# Mutating a nanobody against a Mycobacteroides DUF4440 protein

The surface covered by this nanobody on its target, a DUF4440 domain-containing protein from Mycobacteroides, took in a helix, a strand and nearby loops, with acidic side chains set among hydrophobic ones.

Target sequence: MTTSEYRPATTAEGHPAAWASAFNTLDPDNTDKFNSEDTIFIPEPGYVLKGPGPLRAAMQEFMNLGLPIQERIRHVYESNGIALVIVDWKVEGEANGEYVSLSGTGADVIQRGSDGRWRYLIDNPFGTA

Starting nanobody: QVQLVESGGGLVQAGGSLRLSCAASGLDIDFRVTGWFRQAPGKEREFVAAISLREDTKYADSVKGRFTISRDNSKNTQYLQMNSLKPEDTAVYYCAASLGYDMDPRGSYAYWGQGTQVTVSS

Co-folded model of the target and the binder:
């Protein structure tokens, strides 16, 4: 199962850790597995990004920092194959000779697919702002 | 490889104007917050202006009404129009790009240019 190492979680509560493990490989091929064709990304309040190309490009820019993400789940509320995830996240450290400190509280929506795996429907990293 | 390259700095007399440019490569400026910071000798780098993905703008109080940030997305370039310049505007001006949504915290800015010197003489 070598290519399945960074696959989506089989539980809603497992999604944040599984995604963070994929992100921390710094390879967008791994985080792409956590999206579907319907996934949207909200890089700032009120701005919606759609489509696998733009989503991958946005993730690549975060990964270009070369810094790991840290996450702490606040809440996971699951109903009928859909879950609302409230998660604190932080990416910080030295990049390009500068100290970077990015953080937020996400309000994400994840959905269980027909394969039993949870993927983003709405990736909303600044969702409480 | 992300690069932000400033140009347009120089020496100007008080009350004059300058237009700074920042050409970006390796990232697309219309998909993130971009802005300008400045650093005077012996001082911390401070926020000047920023523009968001939705093109909302934010300015430091000291430059409101005098400076205008803008973008030309077809050239992947942002600008800072600086009018009514004062000696206290003397600084190195840095172009910066953020991966966050907050426009003024320095720590949200992940990419920085080399800076361009602006000197305002009395």
């Amino acid at each position: 199962m070598t290519t399945s190492e960074y696959r989506p979680a089989t539980t809603a509560e497992g999604h944040p850790a599984a995604w963070a493990s994929a992100f921390n490989t710094l390879d967008p091929d791994n985080t792409d597995k956590f999206n579907s064709e319907d996934t949207i990304f909200i890089p700032e309040p009120g701005y919606v990004l759609k489509g696998p190309g733009p989503l991958r490009a946005a993730m690549q820019e975060f990964m270009n920092l070369g810094l790991p993400i840290q996450e702490r789940i606040r809440h996971v509320y699951e109903s009928n194959g859909i879950a609302l995830v409230i998660v604190d996240w932080k990416v910080e450290g030295e990049a390009n000779g500068e100290y970077v400190s990015l953080s937020g509280t996400g309000a994400d929506v994840i959905q269980r697919g027909s394969d039993g795996r949870w993927r983003y429907l709405i990736d909303n990293p600044f969702g409480t702002a | 490889q992300v690069q932000l390259v400033e140009s347009g700095g120089g020496l100007v007399q008080a009350g004059g104007s300058l237009r700074l440019s920042c050409a970006a490569s390796g990232l697309d400026i219309d998909f993130r917050v971009t802005g300008w910071f400045r650093q005077a000798p012996g001082k911390e780098r401070e926020f000047v202006a920023a523009i968001s993905l939705r093109e909302d703008t934010k300015y430091a109080d000291s430059v409101k009404g005098r400076f205008t940030i803008s973008r030309d997305n077809s050239k992947n370039t942002q600008y800072l129009q600086m009018n009514s310049l004062k000696p206290e505007d003397t600084a190195v001006y840095y172009c910066a790009a953020s991966l966050g949504y907050d426009m003024d915290p320095r720590g949200s800015y992940a990419y920085w240019g080399q800076g361009t010197q602006v000197t305002v003489s009395s």

Residues are numbered sequentially along each chain, without an antibody numbering scheme. All structures and changes in binding described here were computed, and none was measured.

At the outset, the nanobody's CDR2 lay along the target loop from Pro43 to Tyr47, CDR1 reached the helix at Glu61, and CDR3 spanned that helix and the strand carrying Ser101. Each design was compared with the template, meaning the best design up to that point, initially the starting nanobody. Mutations always refer to the nanobody.

## R32G + G107T

Arg32 in CDR1 formed a salt bridge with the target's Glu61, and Gly107 in CDR3 shared a main-chain hydrogen bond with the target's Ser101. With both replaced, the modelled interface deteriorated, and the nanobody could not be placed reliably. Losing the charge or crowding the strand could each have been responsible.

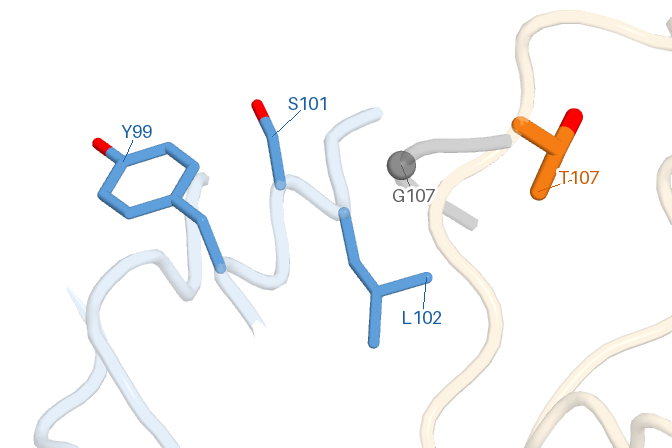
G107T overlaid on the template's pose near target Tyr99, Ser101 and Leu102, with the old side chain gray, the new one orange and target residues blue. These views use one predicted model apiece and draw its polar contacts as dashes; only those that persist from model to model count as bonds in the text.

## V33W

Val33 in CDR1 only grazed the target's Glu44. Tryptophan here was predicted to weaken binding and left the pose uncertain. The position may have had too little room for an indole ring.

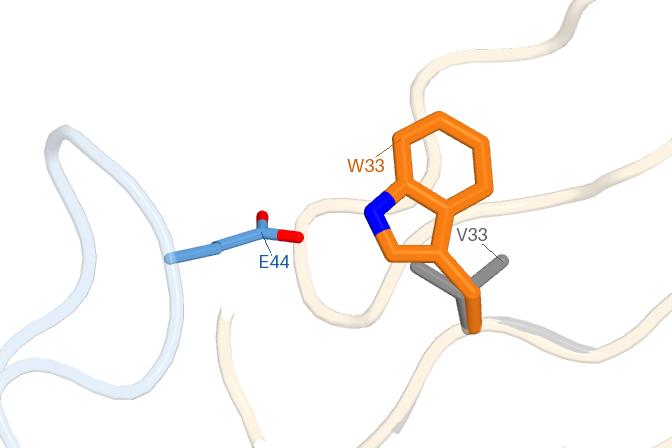
V33W overlaid on the template's pose beside target Glu44.

## Y101F

Tyr101 in CDR3 rested against the target's Glu44, Pro45, Phe126 and Ala129. Removing just its hydroxyl made the modelled interface deteriorate, with no dependable pose remaining. The contacts did not explain this, since the hydroxyl had no identified hydrogen bond to the target.

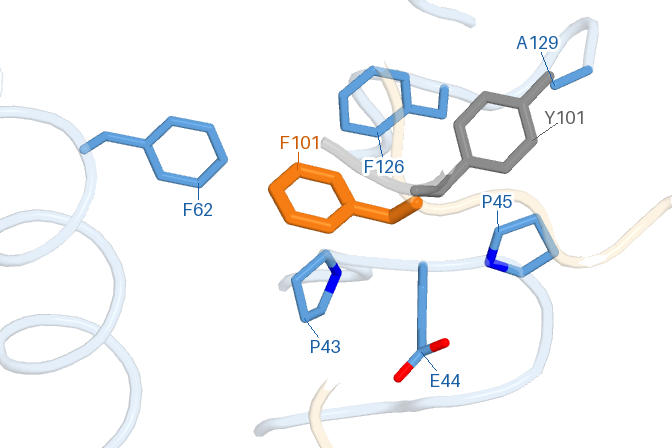
Y101F among target Glu44, Pro45, Phe126 and Ala129.

## L53F + Y111I

Leu53 in CDR2 lay against the target's Pro43, Glu44 and Tyr47, its backbone hydrogen-bonded to Glu44. Tyr111 in CDR3 bonded to the backbone of the target's Glu61. The pair of mutations was predicted to weaken binding, and the placement became doubtful. Isoleucine cannot make tyrosine's hydrogen bond, and phenylalanine may have crowded the loop, but their effects could not be separated.

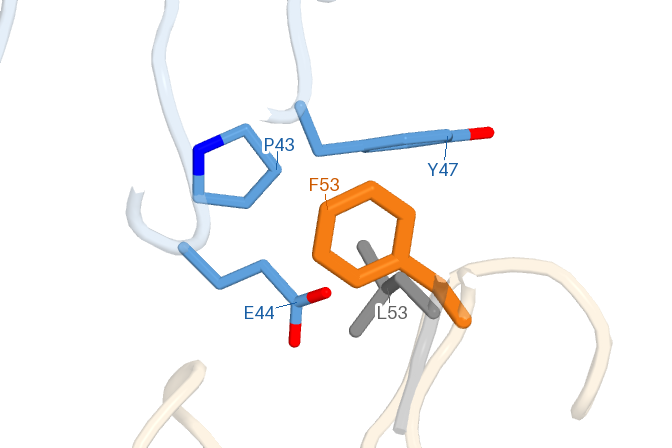
L53F overlaid on the template's pose near target Pro43, Glu44 and Tyr47.

## R54K

Arg54 in CDR2 ran alongside the target's Glu44, Gly46 and Tyr47, bonding to the Pro45 backbone and, through its own main chain, to Glu44. Lysine left predicted binding essentially unchanged, and the template was retained. All those contacts survived, suggesting that either long, positively charged side chain could serve.

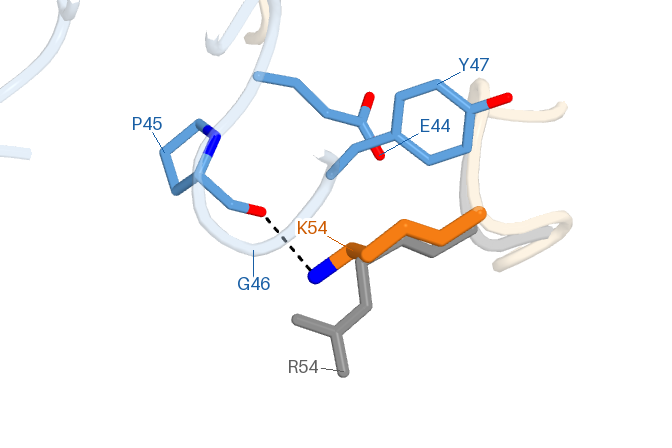
R54K along target Glu44, Pro45, Gly46 and Tyr47.

## R32K + Y111R

Both original residues engaged the target's Glu61, Arg32 by its salt bridge and Tyr111 through the glutamate's backbone. The modelled interface deteriorated, and no trustworthy arrangement emerged. Although this design added positive charge near an acidic residue, reach and geometry may have mattered more at one or both positions.

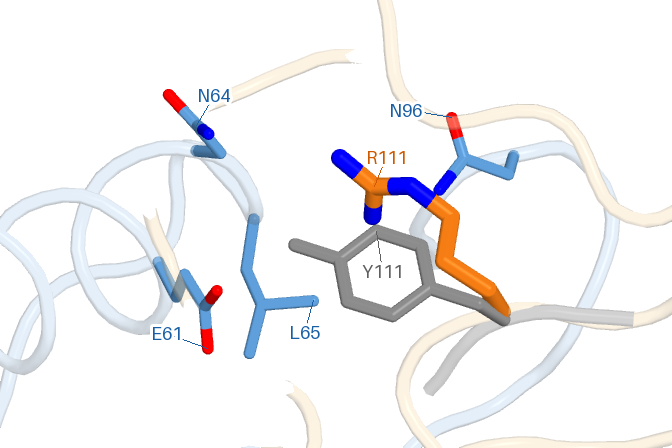
Y111R overlaid on the template's pose near target Glu61, Asn64, Leu65 and Asn96.

## L99D

Leu99 in CDR3 nestled among the target's Glu61, Phe62, Leu65 and Leu102. Aspartate was predicted to weaken binding, leaving the complex poorly defined. A carboxylate would probably be costly to bury in this mostly hydrophobic patch, especially beside Glu61.

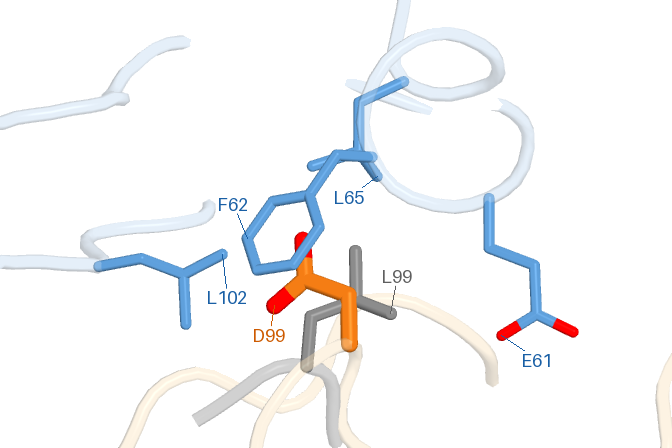
L99D overlaid on the template's pose among target Glu61, Phe62, Leu65 and Leu102.

## L99N

Here the same leucine, with its contacts to the target's helix and Leu102, gave way to a neutral amide. The modelled interface deteriorated, again without a settled pose. Charge alone therefore seemed insufficient to explain the aspartate result, since both residues gave up leucine's nonpolar surface.

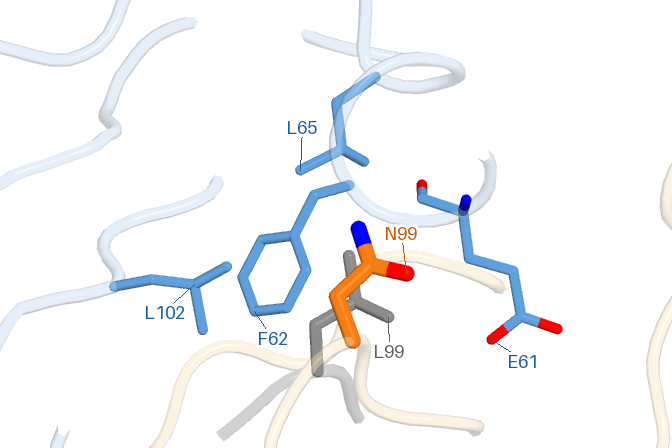
L99N overlaid on the template's pose among target Glu61, Phe62, Leu65 and Leu102.

## R54H

Histidine replaced the arginine that lay along the target loop and bonded to the Pro45 backbone. Predicted binding weakened, and the nanobody's position was unresolved. Shorter, stiffer and mostly uncharged, histidine probably could not do what arginine and lysine both did.

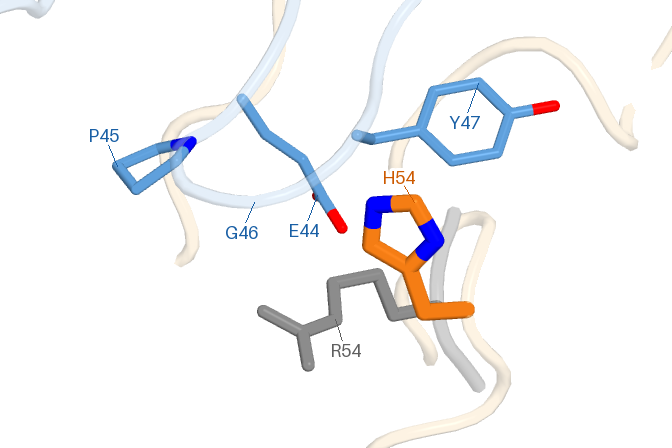
R54H overlaid on the template's pose along target Glu44, Pro45, Gly46 and Tyr47.

## D28S + R32A

In CDR1, Asp28 made only marginal contact with the target's Glu61, while Arg32 paired with its charge. Mutating both caused the modelled interface to deteriorate and made the pose unreliable. Loss of the salt bridge was a plausible cause, although Arg32 had never been changed alone.

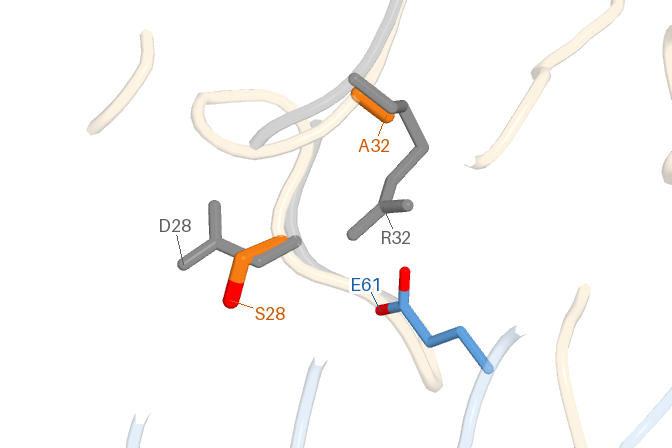
D28S + R32A overlaid on the template's pose beside target Glu61.

## Y111D

Tyr111, hydrogen-bonded to the backbone of the target's Glu61, was now mutated by itself. This was predicted to weaken binding, with no convincing placement. Aspartate probably lacked the reach and the donor group for that bond, and it brought negative charge toward a glutamate.

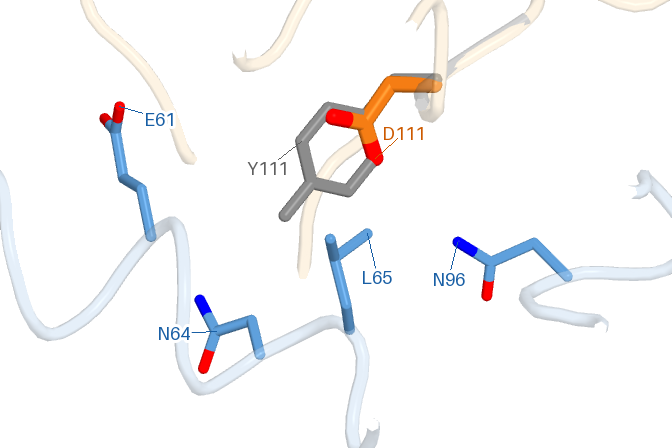
Y111D overlaid on the template's pose near target Glu61, Asn64, Leu65 and Asn96.

## V33N

Asparagine took the place of Val33, at the fringe of the target's Glu44. The modelled interface deteriorated and its geometry became uncertain. So slight a contact did not account for the losses with both asparagine and tryptophan; valine may instead have supported the nanobody's own loops.

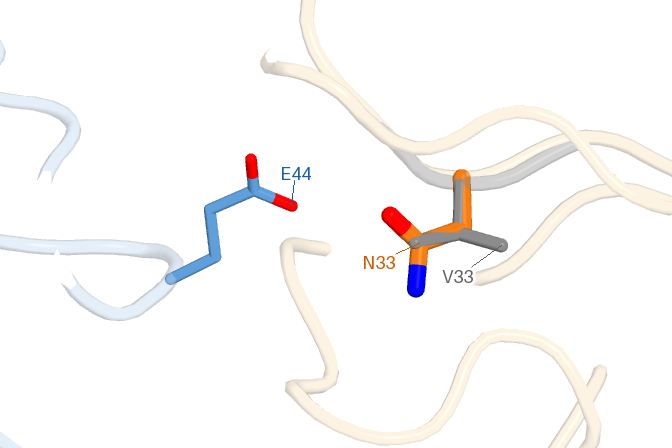
V33N overlaid on the template's pose beside target Glu44.

## V33L + G107T

This design combined mutations at Val33, which brushed the target's Glu44, and Gly107, whose main chain bonded to the target's Ser101. Together they were predicted to weaken binding, and no firm pose was found. Threonine may have restricted a backbone conformation open to glycine, or leucine may have fitted poorly where valine had been.

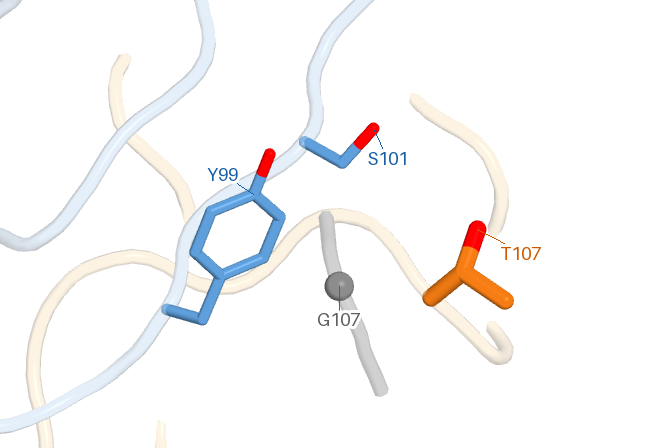
G107T overlaid on the template's pose near target Tyr99 and Ser101.

## L53K

Leu53, in contact with the target's Pro43, Glu44 and Tyr47, became lysine. The modelled interface deteriorated, leaving the binding mode in doubt. A nearby glutamate did not guarantee a salt bridge, and the long side chain may have been hard to accommodate so close to the loop.

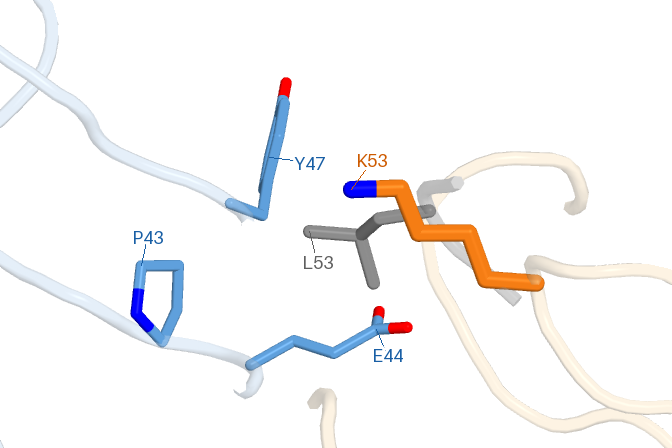
L53K beside target Pro43, Glu44 and Tyr47.

## L99Y

An aromatic ring replaced Leu99 in the patch formed by the target's Glu61, Phe62, Leu65 and Leu102. Tyrosine was predicted to weaken binding and gave no credible pose. Taken with aspartate and asparagine, this suggested a site needing both leucine's nonpolar character and roughly its size.

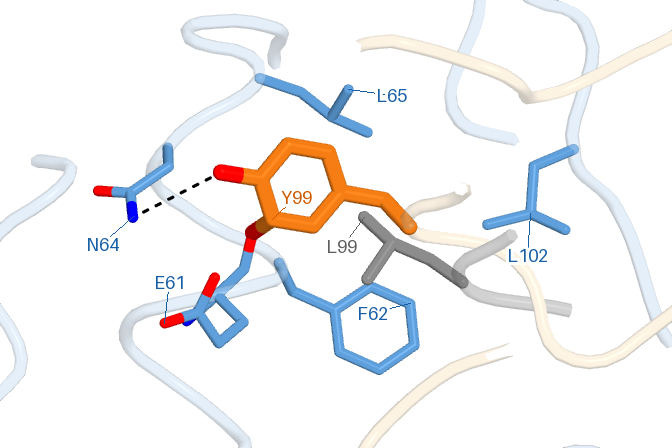
L99Y among target Glu61, Phe62, Asn64, Leu65 and Leu102.

## S52N

Ser52 in CDR2 made a hydrogen bond to the target's Glu44. With asparagine, the modelled interface improved greatly, and this design became the template.

Asn52 itself had no persistent target contact. The nanobody's Leu53 and Arg54 also lost their backbone bonds to Glu44, and Leu53 left Pro43. In CDR1, however, Asp30 gained a hydrogen bond to the target's Tyr47, and Phe31 settled against Pro43. The benefit was probably indirect, arising from a shift in how the two CDRs shared the target loop.

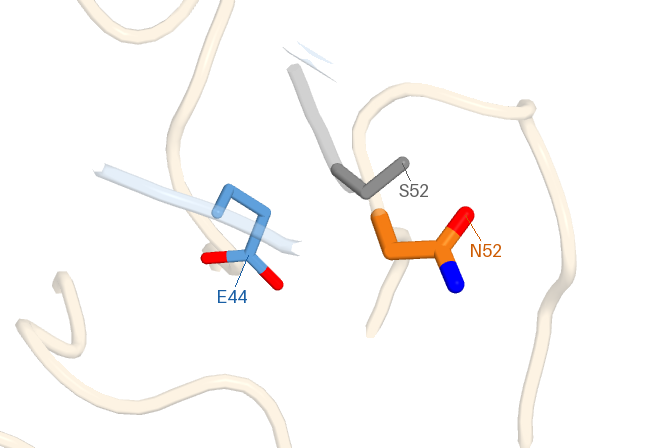
S52N beside target Glu44.

## L53S

In the Asn52 template, Leu53 still leaned against the target's Glu44 and Tyr47. Serine was predicted to strengthen binding by a large margin, and it was carried forward with Asn52.

Ser53 bonded to Glu44 through both its backbone and its side chain while staying in contact with Tyr47. The nanobody's Arg32 also gained a hydrogen bond to the backbone of the target's Ala58. A short hydroxyl side chain probably let CDR2 approach the glutamate more closely than bulkier residues allowed. Lysine and phenylalanine had been tried only with Ser52, however, so those comparisons were indirect.

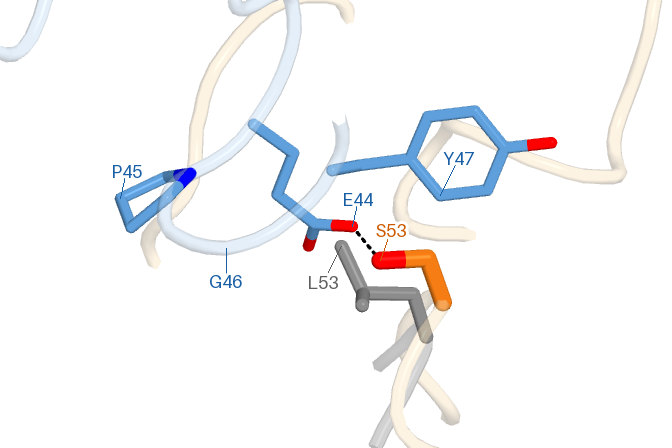
L53S along target Glu44, Pro45, Gly46 and Tyr47.

## D30S + F31Y

In the template carrying Asn52 and Ser53, CDR1's Asp30 lay against the target's Tyr47 and hydrogen-bonded to it. Phe31 bridged the target's loop and helix, touching Pro43, Tyr47, Leu49, Ala58 and Glu61. The modelled interface improved, and both mutations were kept.

Ser30 preserved the bond to Tyr47, while Tyr31 retained the ring's contacts and added a hydrogen bond to Glu61. In CDR3, Ser108 came against the target's Ser101 and bonded to its backbone, as Gly107 lost its bond there and Arg106 lost a salt bridge to the target's Glu98. The new hydroxyl and the removal of a negative charge near an acidic surface could both have helped, but neither was tested alone.

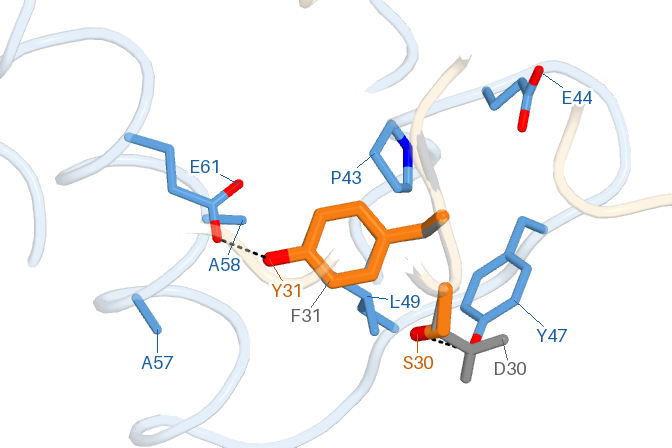
D30S + F31Y near target Pro43, Tyr47, Leu49, Ala58 and Glu61.

## The final design

The best design overall carried D30S + F31Y + S52N + L53S. It was predicted to bind far more strongly than the starting nanobody, with a confidently modelled interface.

Final nanobody: QVQLVESGGGLVQAGGSLRLSCAASGLDISYRVTGWFRQAPGKEREFVAAINSREDTKYADSVKGRFTISRDNSKNTQYLQMNSLKPEDTAVYYCAASLGYDMDPRGSYAYWGQGTQVTVSS

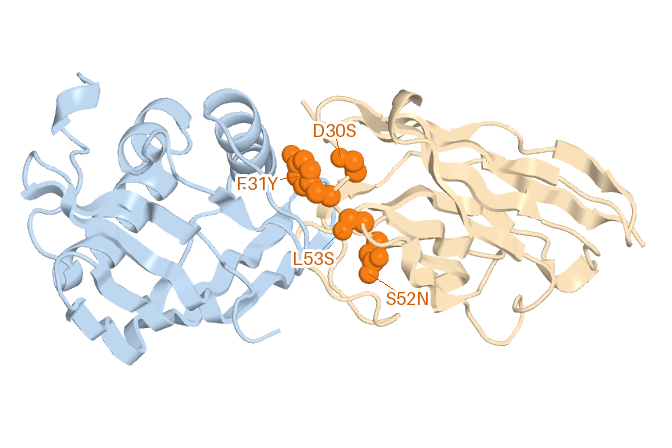
The final complex, with the target pale blue, the nanobody pale orange and side chains that differ from the start shown as orange spheres.

## What the predictions favor on this target

The target's Glu61 was the hub of the final interface. The predictions favored surrounding it with the nanobody's Arg32 for a salt bridge, Tyr31 for a hydrogen bond and a ring spanning helix and loop, and Tyr111 for a bond to its backbone. Beside it, the hydrophobic Phe62 and Leu65 suited a medium aliphatic side chain, Leu99.

Along the target loop, the models favored small hydrogen-bonding side chains, Ser53 facing Glu44 and Ser30 facing Tyr47, although Ser30 was tested only with Tyr31. Asn52 appeared to help indirectly, and position 54 accepted a long basic residue in the starting design. The nanobody's Tyr101 covered the target's Pro45, Phe126 and Ala129, while Ser108 met the strand at Ser101. Framework Arg45 and Trp112 engaged the target's Glu98 but were never varied.

The predictions argued against polar or oversized residues at nanobody position 99, tryptophan or asparagine at 33, lysine at 53, histidine at 54, phenylalanine at 101 and aspartate at 111. Replacing Arg32 or Gly107 also looked unfavorable, though that evidence came entirely from paired mutations.